# Mutations in a nanobody designed against RecX

The target was the regulatory protein RecX from Actinomycetota.

Target sequence: MEDGHSESRDGTRARSFVVNSLAARAQSVAEIEAKLVAREVPDHLIDEVVAEARRLGYLDDAELAGQLARGYRSRRYGRRRAAETLRRRRIASAEVETALEAAYSEAEESVLAAAALGTRPVTDPTERGRAVAFLVRRGFSARVAWEVVRART

Starting nanobody, numbered sequentially along the chain: QVQLQESGGGLVAAGGSLRLSCAASGNVRSIRLMGWYRQAPGKERELVASILKSGATDYADSVKGRFTISRDNAKNTVYLAMASLKPEDTAVYYCAAGRPTRPFGPRYRESDFDYWGQGTQVTVSS

All structures and binding outcomes here were predicted by computation, and none was measured.

## 1. S54N/T101R

In the nanobody, Ser54 of CDR2 grazed the target's Ala30, Arg90 and Ala92, while Thr101 of CDR3 packed against its Val37 and Ala38. Computed binding went up, and this mutant became the working design. Asn54 hydrogen-bonded to the backbone of target Arg90, and Arg101 kept only the Val37 contact. The binder's backbone bond to Arg90 shifted from Pro106 to Arg102, whose close like-charge contact with Arg90 disappeared. The longer reach of asparagine and the eased repulsion may both have helped.

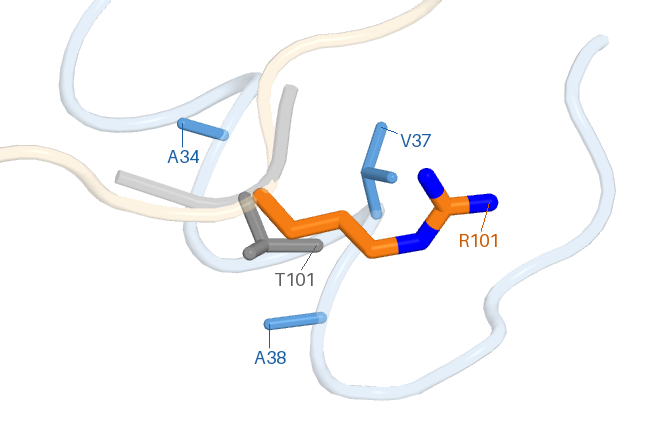
T101R is shown beside target Ala34, Val37 and Ala38, with the old side chain gray, the new one orange and target residues blue. Here and below, any dashes link polar atoms that lie close in one sampled model; the text follows the consensus of the predictions, so the two can differ.

## 2. R29S/P100Y

Binder Arg29, in CDR1, lay against target Asp43 and His44, and Pro100, in CDR3, lightly touched Ala34, Val37 and Arg90. The pair lowered computed binding. Ser29 only brushed Asp43. Tyr100 packed on target Ala30 and Ala34, but binder Arg102 and Tyr108 lost their hydrogen bonds to Arg90, suggesting that a bulky ring in place of proline had rearranged CDR3.

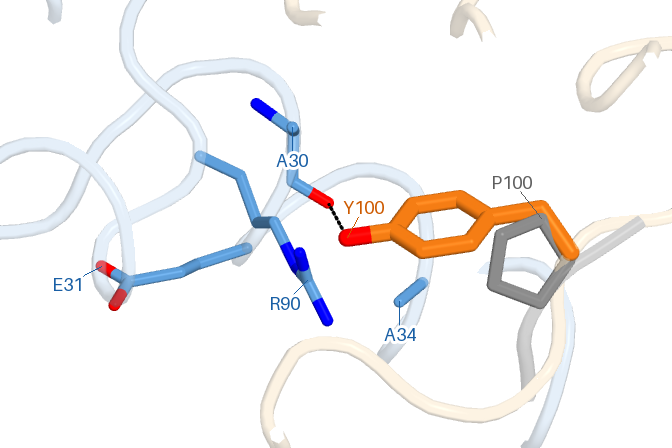
P100Y is shown with target Ala30, Glu31, Ala34 and Arg90.

## 3. S30G/N54G

Glycine replaced binder Ser30, which skimmed target Asp43, and Asn54, which bonded to the Arg90 backbone. Computed binding went down sharply, and the complex could not be modelled reliably. Glycine has no side chain to make that bond, and it may also have loosened CDR1 and CDR2.

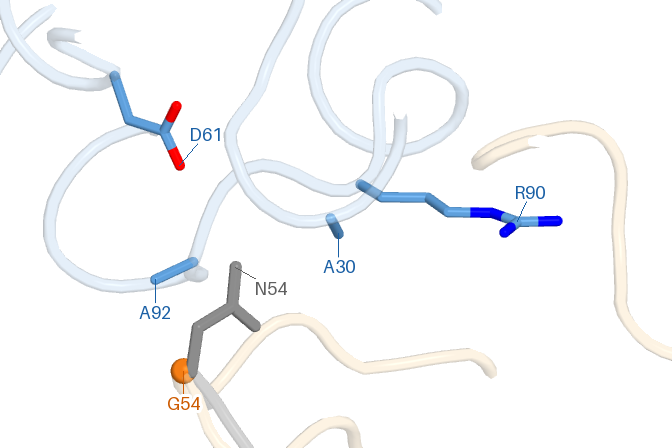
N54G is overlaid on the working design's pose near target Ala30, Asp61, Arg90 and Ala92.

## 4. R29Y/R99A/F104M

Binder Arg29 rested on target Asp43 and His44. In CDR3, Arg99 packed on target Val37 and formed a salt bridge with Asp43, while the backbone of Phe104 bonded to Arg90. Computed binding was essentially unchanged, and the working design was kept. Tyr29 packed on Asp43, Ala99 on Val37 and Met104 on target Arg89. The Arg99 salt bridge thus appeared dispensable, unless the other mutations offset its loss.

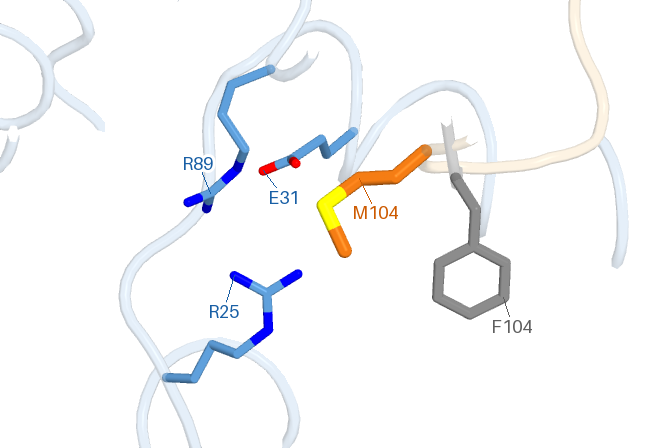
F104M is shown with target Arg25, Glu31 and Arg89.

## 5. A56F/R99W/P100S

Binder Ala56, in CDR2, sat against target Arg90, Arg99 contacted Val37 and Asp43, and Pro100 grazed Ala34, Val37 and Arg90. A large drop in computed binding followed. Phe56 spread across target Arg87, Arg90 and Ile91, and binder Thr57 and Asp58 gained polar contacts with Arg87. Trp99 kept only Val37, Ser100 made little contact, and binder Arg32 lost its bond to the Asp43 backbone. The added bulk may have shifted the nanobody, trading established contacts for less useful ones.

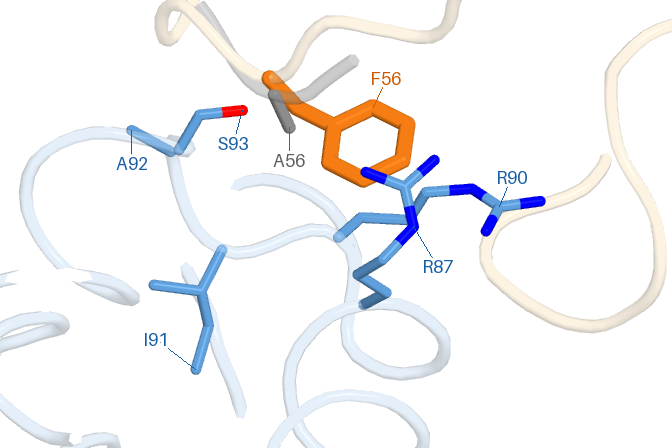
A56F is shown with target Arg87, Arg90, Ile91, Ala92 and Ser93.

## 6. A56V/R102K/G105F

All three original binder residues touched target Arg90, Ala56 by packing and the CDR3 residues Arg102 and Gly105 through backbone hydrogen bonds. Computed binding fell steeply, leaving no dependable model of the complex. Glycine permits backbone angles that phenylalanine resists, so G105F may have distorted the loop, although crowding by Val56 or the lysine swap could also have contributed.

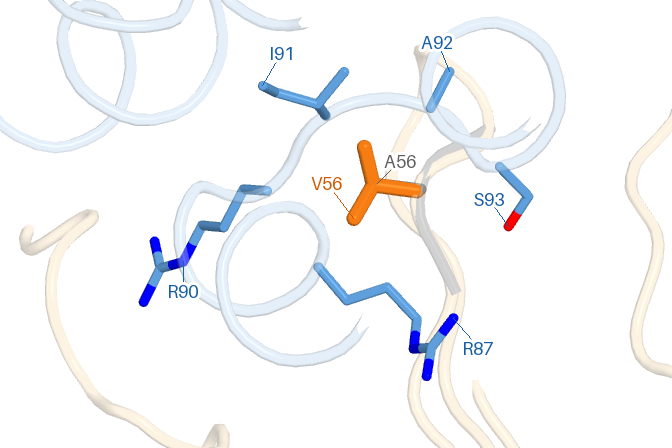
A56V is placed on the working design's pose beside target Arg87, Arg90, Ile91, Ala92 and Ser93.

## 7. K53H/P100Y

Binder Lys53, in CDR2, formed a salt bridge with target Asp47, and Pro100 lay at the edge of Ala34, Val37 and Arg90. Computed binding went far down, and the docking became uncertain. Histidine is shorter than lysine and mostly uncharged, making it a poor partner for Asp47. Tyr100 may also have disturbed CDR3, as suspected in mutant 2.

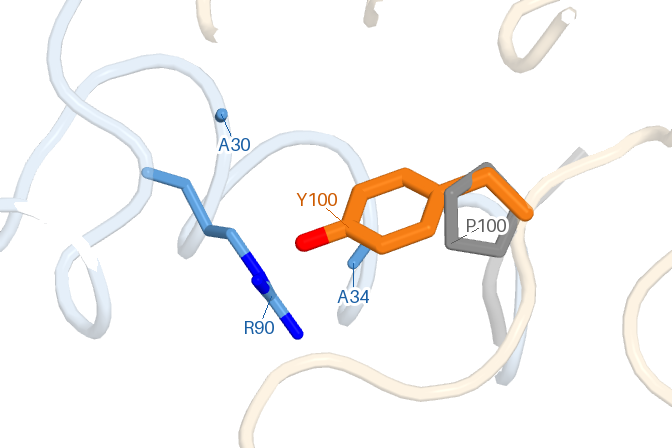
P100Y is shown with target Ala30, Ala34 and Arg90.

## 8. R29F/F104D/P106I

Binder Arg29 packed on target Asp43 and His44, the Phe104 backbone bonded to Arg90, and Pro106 rested on Arg88. With these mutations computed binding rose, and all three entered the working design. Asp104 kept the backbone bond, but Phe29 and Ile106 only grazed Asp43 and Arg90, respectively, and binder Thr57 lost its bond to target Ser93. These contacts did not explain the gain, though a negative charge near the target's run of arginines from 87 to 90 may have been favorable.

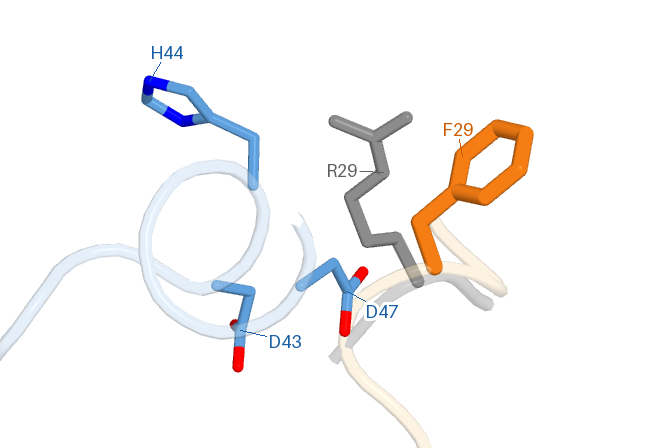
R29F is shown with target Asp43, His44 and Asp47.

## 9. S30R/R99N/D104E

Binder Ser30 brushed target Asp43, Arg99 paired with that aspartate and packed on Val37, and the Asp104 backbone bonded to Arg90. Computed binding dropped heavily, and no reliable pose emerged. Since mutant 4 had tolerated losing the Arg99 salt bridge, that loss alone seemed an unlikely cause. The bulk of Arg30 or the extra length of Glu104 may have mattered.

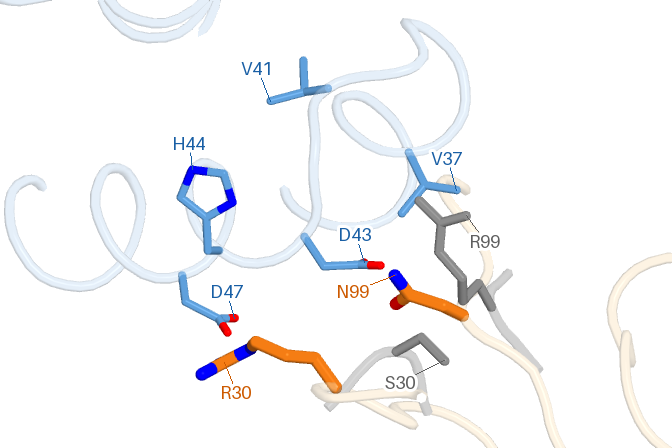
R99N and S30R are overlaid on the working design's pose near target Val37, Val41, Asp43, His44 and Asp47.

## 10. R32Y/P103E

Binder Arg32, in CDR1, formed salt bridges with target Glu33, Asp43 and Asp47, bonded to the Asp43 backbone and packed on Ile46. Pro103, in CDR3, lay against target Glu31 and Lys35. The result was far lower computed binding. Tyr32 packed on Glu33, Asp43 and Ile46, but a neutral ring could not pair with their acidic patch as arginine had. Glu103 gave up the proline's contacts, perhaps repelled by Glu31, and binder Asp104 lost its bond to Arg90.

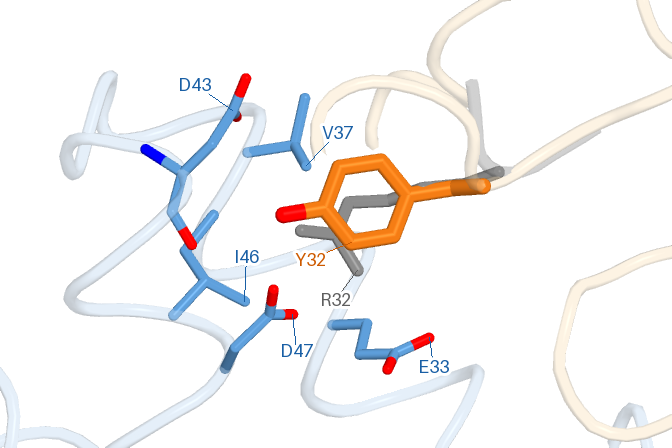
R32Y is shown with target Glu33, Val37, Asp43, Ile46 and Asp47.

## 11. P100Y/R102P

Binder Pro100 lightly touched target Ala34, Val37 and Arg90, and Arg102 bonded to Arg90 through its backbone. Computed binding went down. Tyr100 packed on Ala34 and Pro102 merely brushed it. Although binder Thr57 regained target Ser93, neither position 102 nor 104 still bonded to Arg90. Moving the proline along CDR3 probably changed the loop's shape.

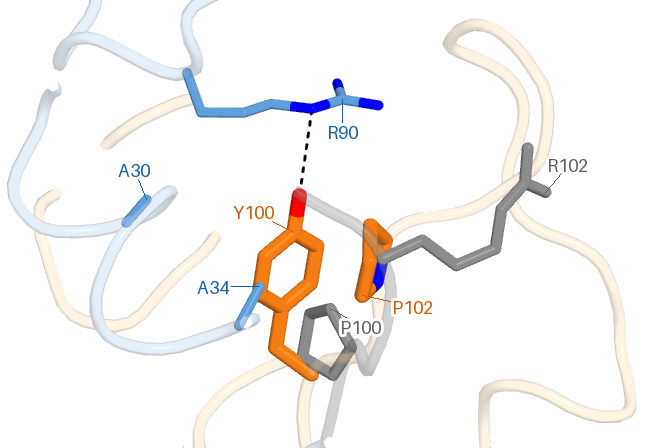
P100Y and R102P are shown with target Ala30, Ala34 and Arg90.

## 12. R101A/R102S/D104P

In the binder's CDR3, Arg101 packed on target Val37, while the backbones of Arg102 and Asp104 bonded to Arg90. This combination reduced computed binding. Ala101 packed on Val37 and Ala38, Ser102 grazed Ala34, and Pro104 settled against target Glu31, which binder Pro103 no longer touched. The backbone bonds from 102 and 104 were again lost, which likely outweighed the new packing and a restored bond from binder Thr57 to Ser93.

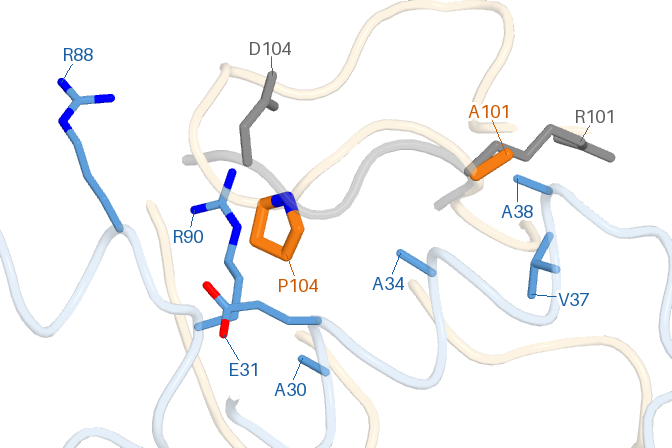
D104P and R101A are shown with target Ala30, Glu31, Ala34, Val37, Ala38, Arg88 and Arg90.

## 13. T57G/P103R

Binder Thr57, in CDR2, made slight contact with target Ser93, and Pro103 packed on Glu31 and Lys35. Computed binding declined. Gly57 had no lasting contact, while Arg103 lay along target Ala34, Lys35 and Ala38. Binder Asn54 gained a bond to target Asp61, but Arg102 lost its bond to Arg90. Removing the proline may have relaxed a useful bend while placing a positive charge beside Lys35.

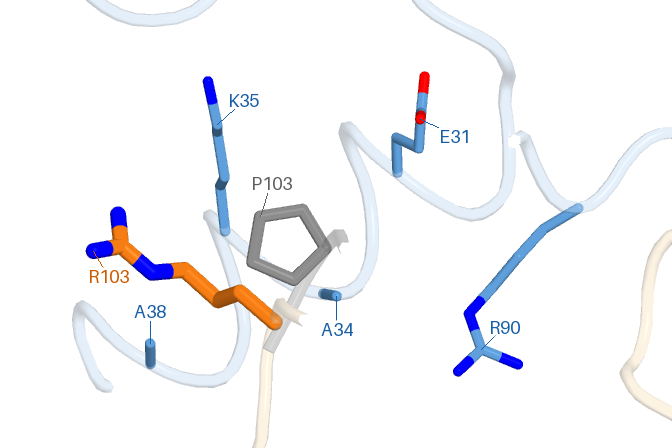
P103R is shown with target Glu31, Ala34, Lys35, Ala38 and Arg90.

## 14. S30L/L52A/P103Q

Binder Ser30 skimmed target Asp43, Leu52 of CDR2 packed on Arg90, and Pro103 rested on Glu31 and Lys35. Computed binding went down greatly, with no trustworthy pose to inspect. Alanine would cover less of Arg90 than leucine, and glutamine lacks proline's rigidity. Glycine, arginine and leucine at position 30 had all accompanied large losses, hinting at a role for serine in shaping CDR1, though none was tested alone.

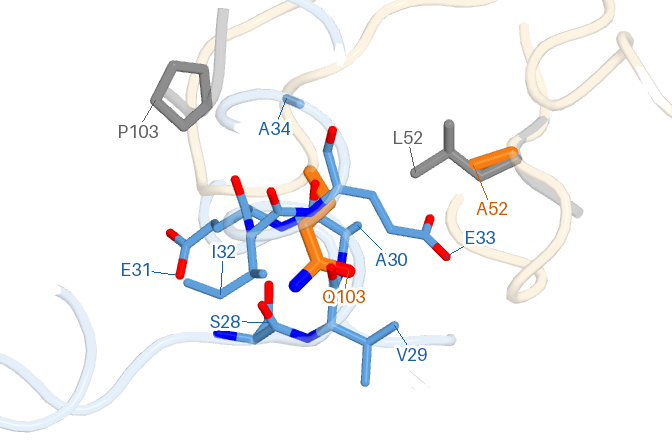
P103Q and L52A are placed on the working design's pose, with target Ser28 through Ala34 drawn.

## 15. N54D/Y108L

Binder Asn54 bonded to the backbone of target Arg90, and Tyr108 of CDR3 both packed on and hydrogen-bonded to that arginine. Computed binding fell markedly, and the nanobody could not be placed with confidence. Aspartate lacks the amide that lets asparagine donate a hydrogen bond, and it might be repelled by nearby target Asp61. Leucine offered Arg90 no aromatic face.

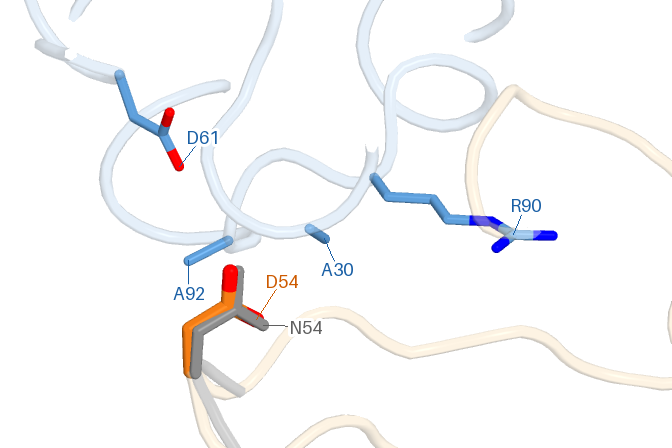
N54D is overlaid on the working design's pose near target Ala30, Asp61, Arg90 and Ala92.

## 16. K53R/Y108F

Binder Lys53 paired with target Asp47, and Tyr108 met Arg90 through packing and a hydrogen bond. Computed binding went up, and the mutant became the working design. Arg53 kept the salt bridge, and Phe108 still packed on Arg90 without the hydrogen bond. Elsewhere in the binder, Thr57 bonded to target Ser93, the Gly105 backbone bonded to Arg90, and Ile106 packed on Arg87. The charge at 53 and the ring at 108 seemed to be the useful features, and the swaps may have let both loops seat better.

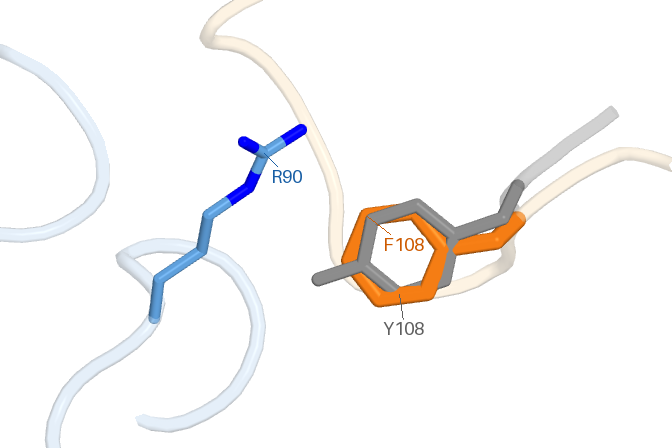
Y108F is shown with target Arg90.

## 17. P103R/I106V

Binder Pro103 lay on target Glu31 and Lys35, and Ile106 packed across Arg87, Arg88 and Arg90. The mutant had lower computed binding. Arg103 packed on Ala34 and Lys35 but left Glu31, and Val106 retained only Arg88. The shorter valine probably covered the arginine side chains less well, and losing the proline may again have unsettled the loop.

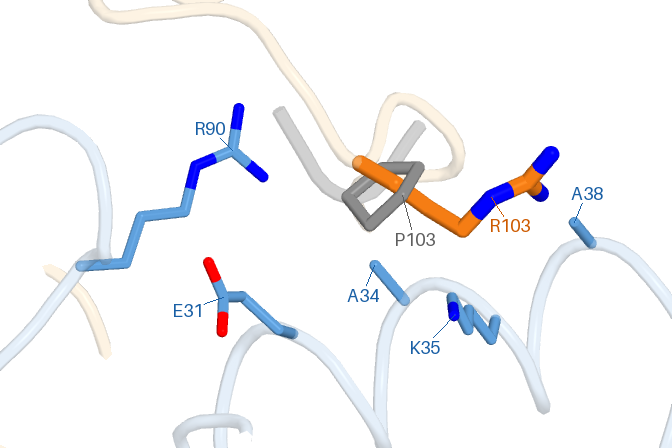
P103R is shown among target Glu31, Ala34, Lys35, Ala38 and Arg90.

## 18. R32Y/R102N/D104L

Binder Arg32 engaged target Glu33, Asp43, Ile46 and Asp47, while the Arg102 and Asp104 backbones bonded to Arg90. Computed binding dropped sharply, and no convincing complex was predicted. As in mutant 10, tyrosine removed the charge facing the acidic patch, a likely cause, although the CDR3 mutations may have added to the loss.

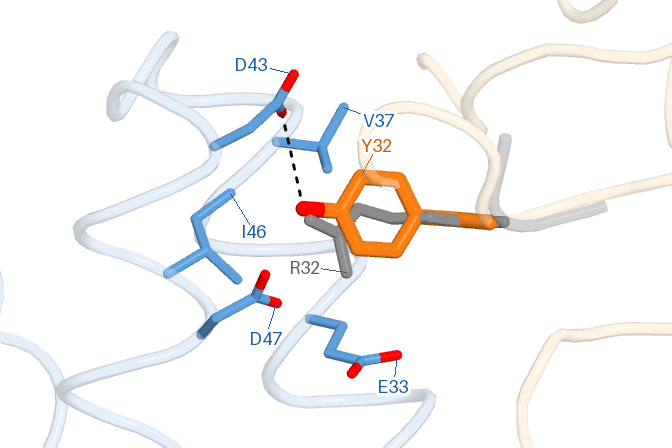
R32Y is shown among target Glu33, Val37, Asp43, Ile46 and Asp47.

## The final design and what the target favored

Mutant 16 was the best design overall, carrying R29F/K53R/S54N/T101R/F104D/P106I/Y108F. Its computed binding was far above that of the starting nanobody, and its interface was predicted with confidence.

Final sequence: QVQLQESGGGLVAAGGSLRLSCAASGNVFSIRLMGWYRQAPGKERELVASILRNGATDYADSVKGRFTISRDNAKNTVYLAMASLKPEDTAVYYCAAGRPRRPDGIRFRESDFDYWGQGTQVTVSS

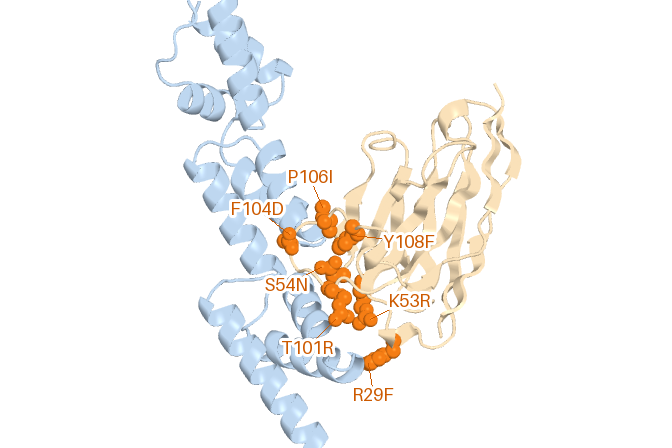
The final complex is shown with the target pale blue, the binder pale orange and the side chains that differ from the start as orange spheres.

The predictions favored a binder that held two differently charged parts of RecX. The acidic patch of target Glu33, Asp43 and Asp47 suited long, positive side chains, chiefly binder Arg32, with arginine or lysine at 53. Binder Arg99 also reached this patch but appeared less important.

Around target Arg90, the predictions favored packing and backbone hydrogen bonds. The binder supplied leucine at 52, a small alanine at 56, a hydrogen-bonding asparagine at 54, isoleucine at 106 and an aromatic ring at 108, while Thr57 bonded to nearby target Ser93. The CDR3 backbone bonded to Arg90 at Arg102, Asp104 and Gly105, in a loop shape probably supported by Pro100 and Pro103.

Because mutations were always combined, the cautions are inferences. The predictions argued against removing the charge at binder position 32 or 53, enlarging Ala56 or Gly105, shortening Ile106, or replacing Ser30, Asn54, Arg102 or the prolines at 100 and 103. New packing generally did not compensate for losing the salt bridges of binder Arg32 or the backbone bonds to target Arg90.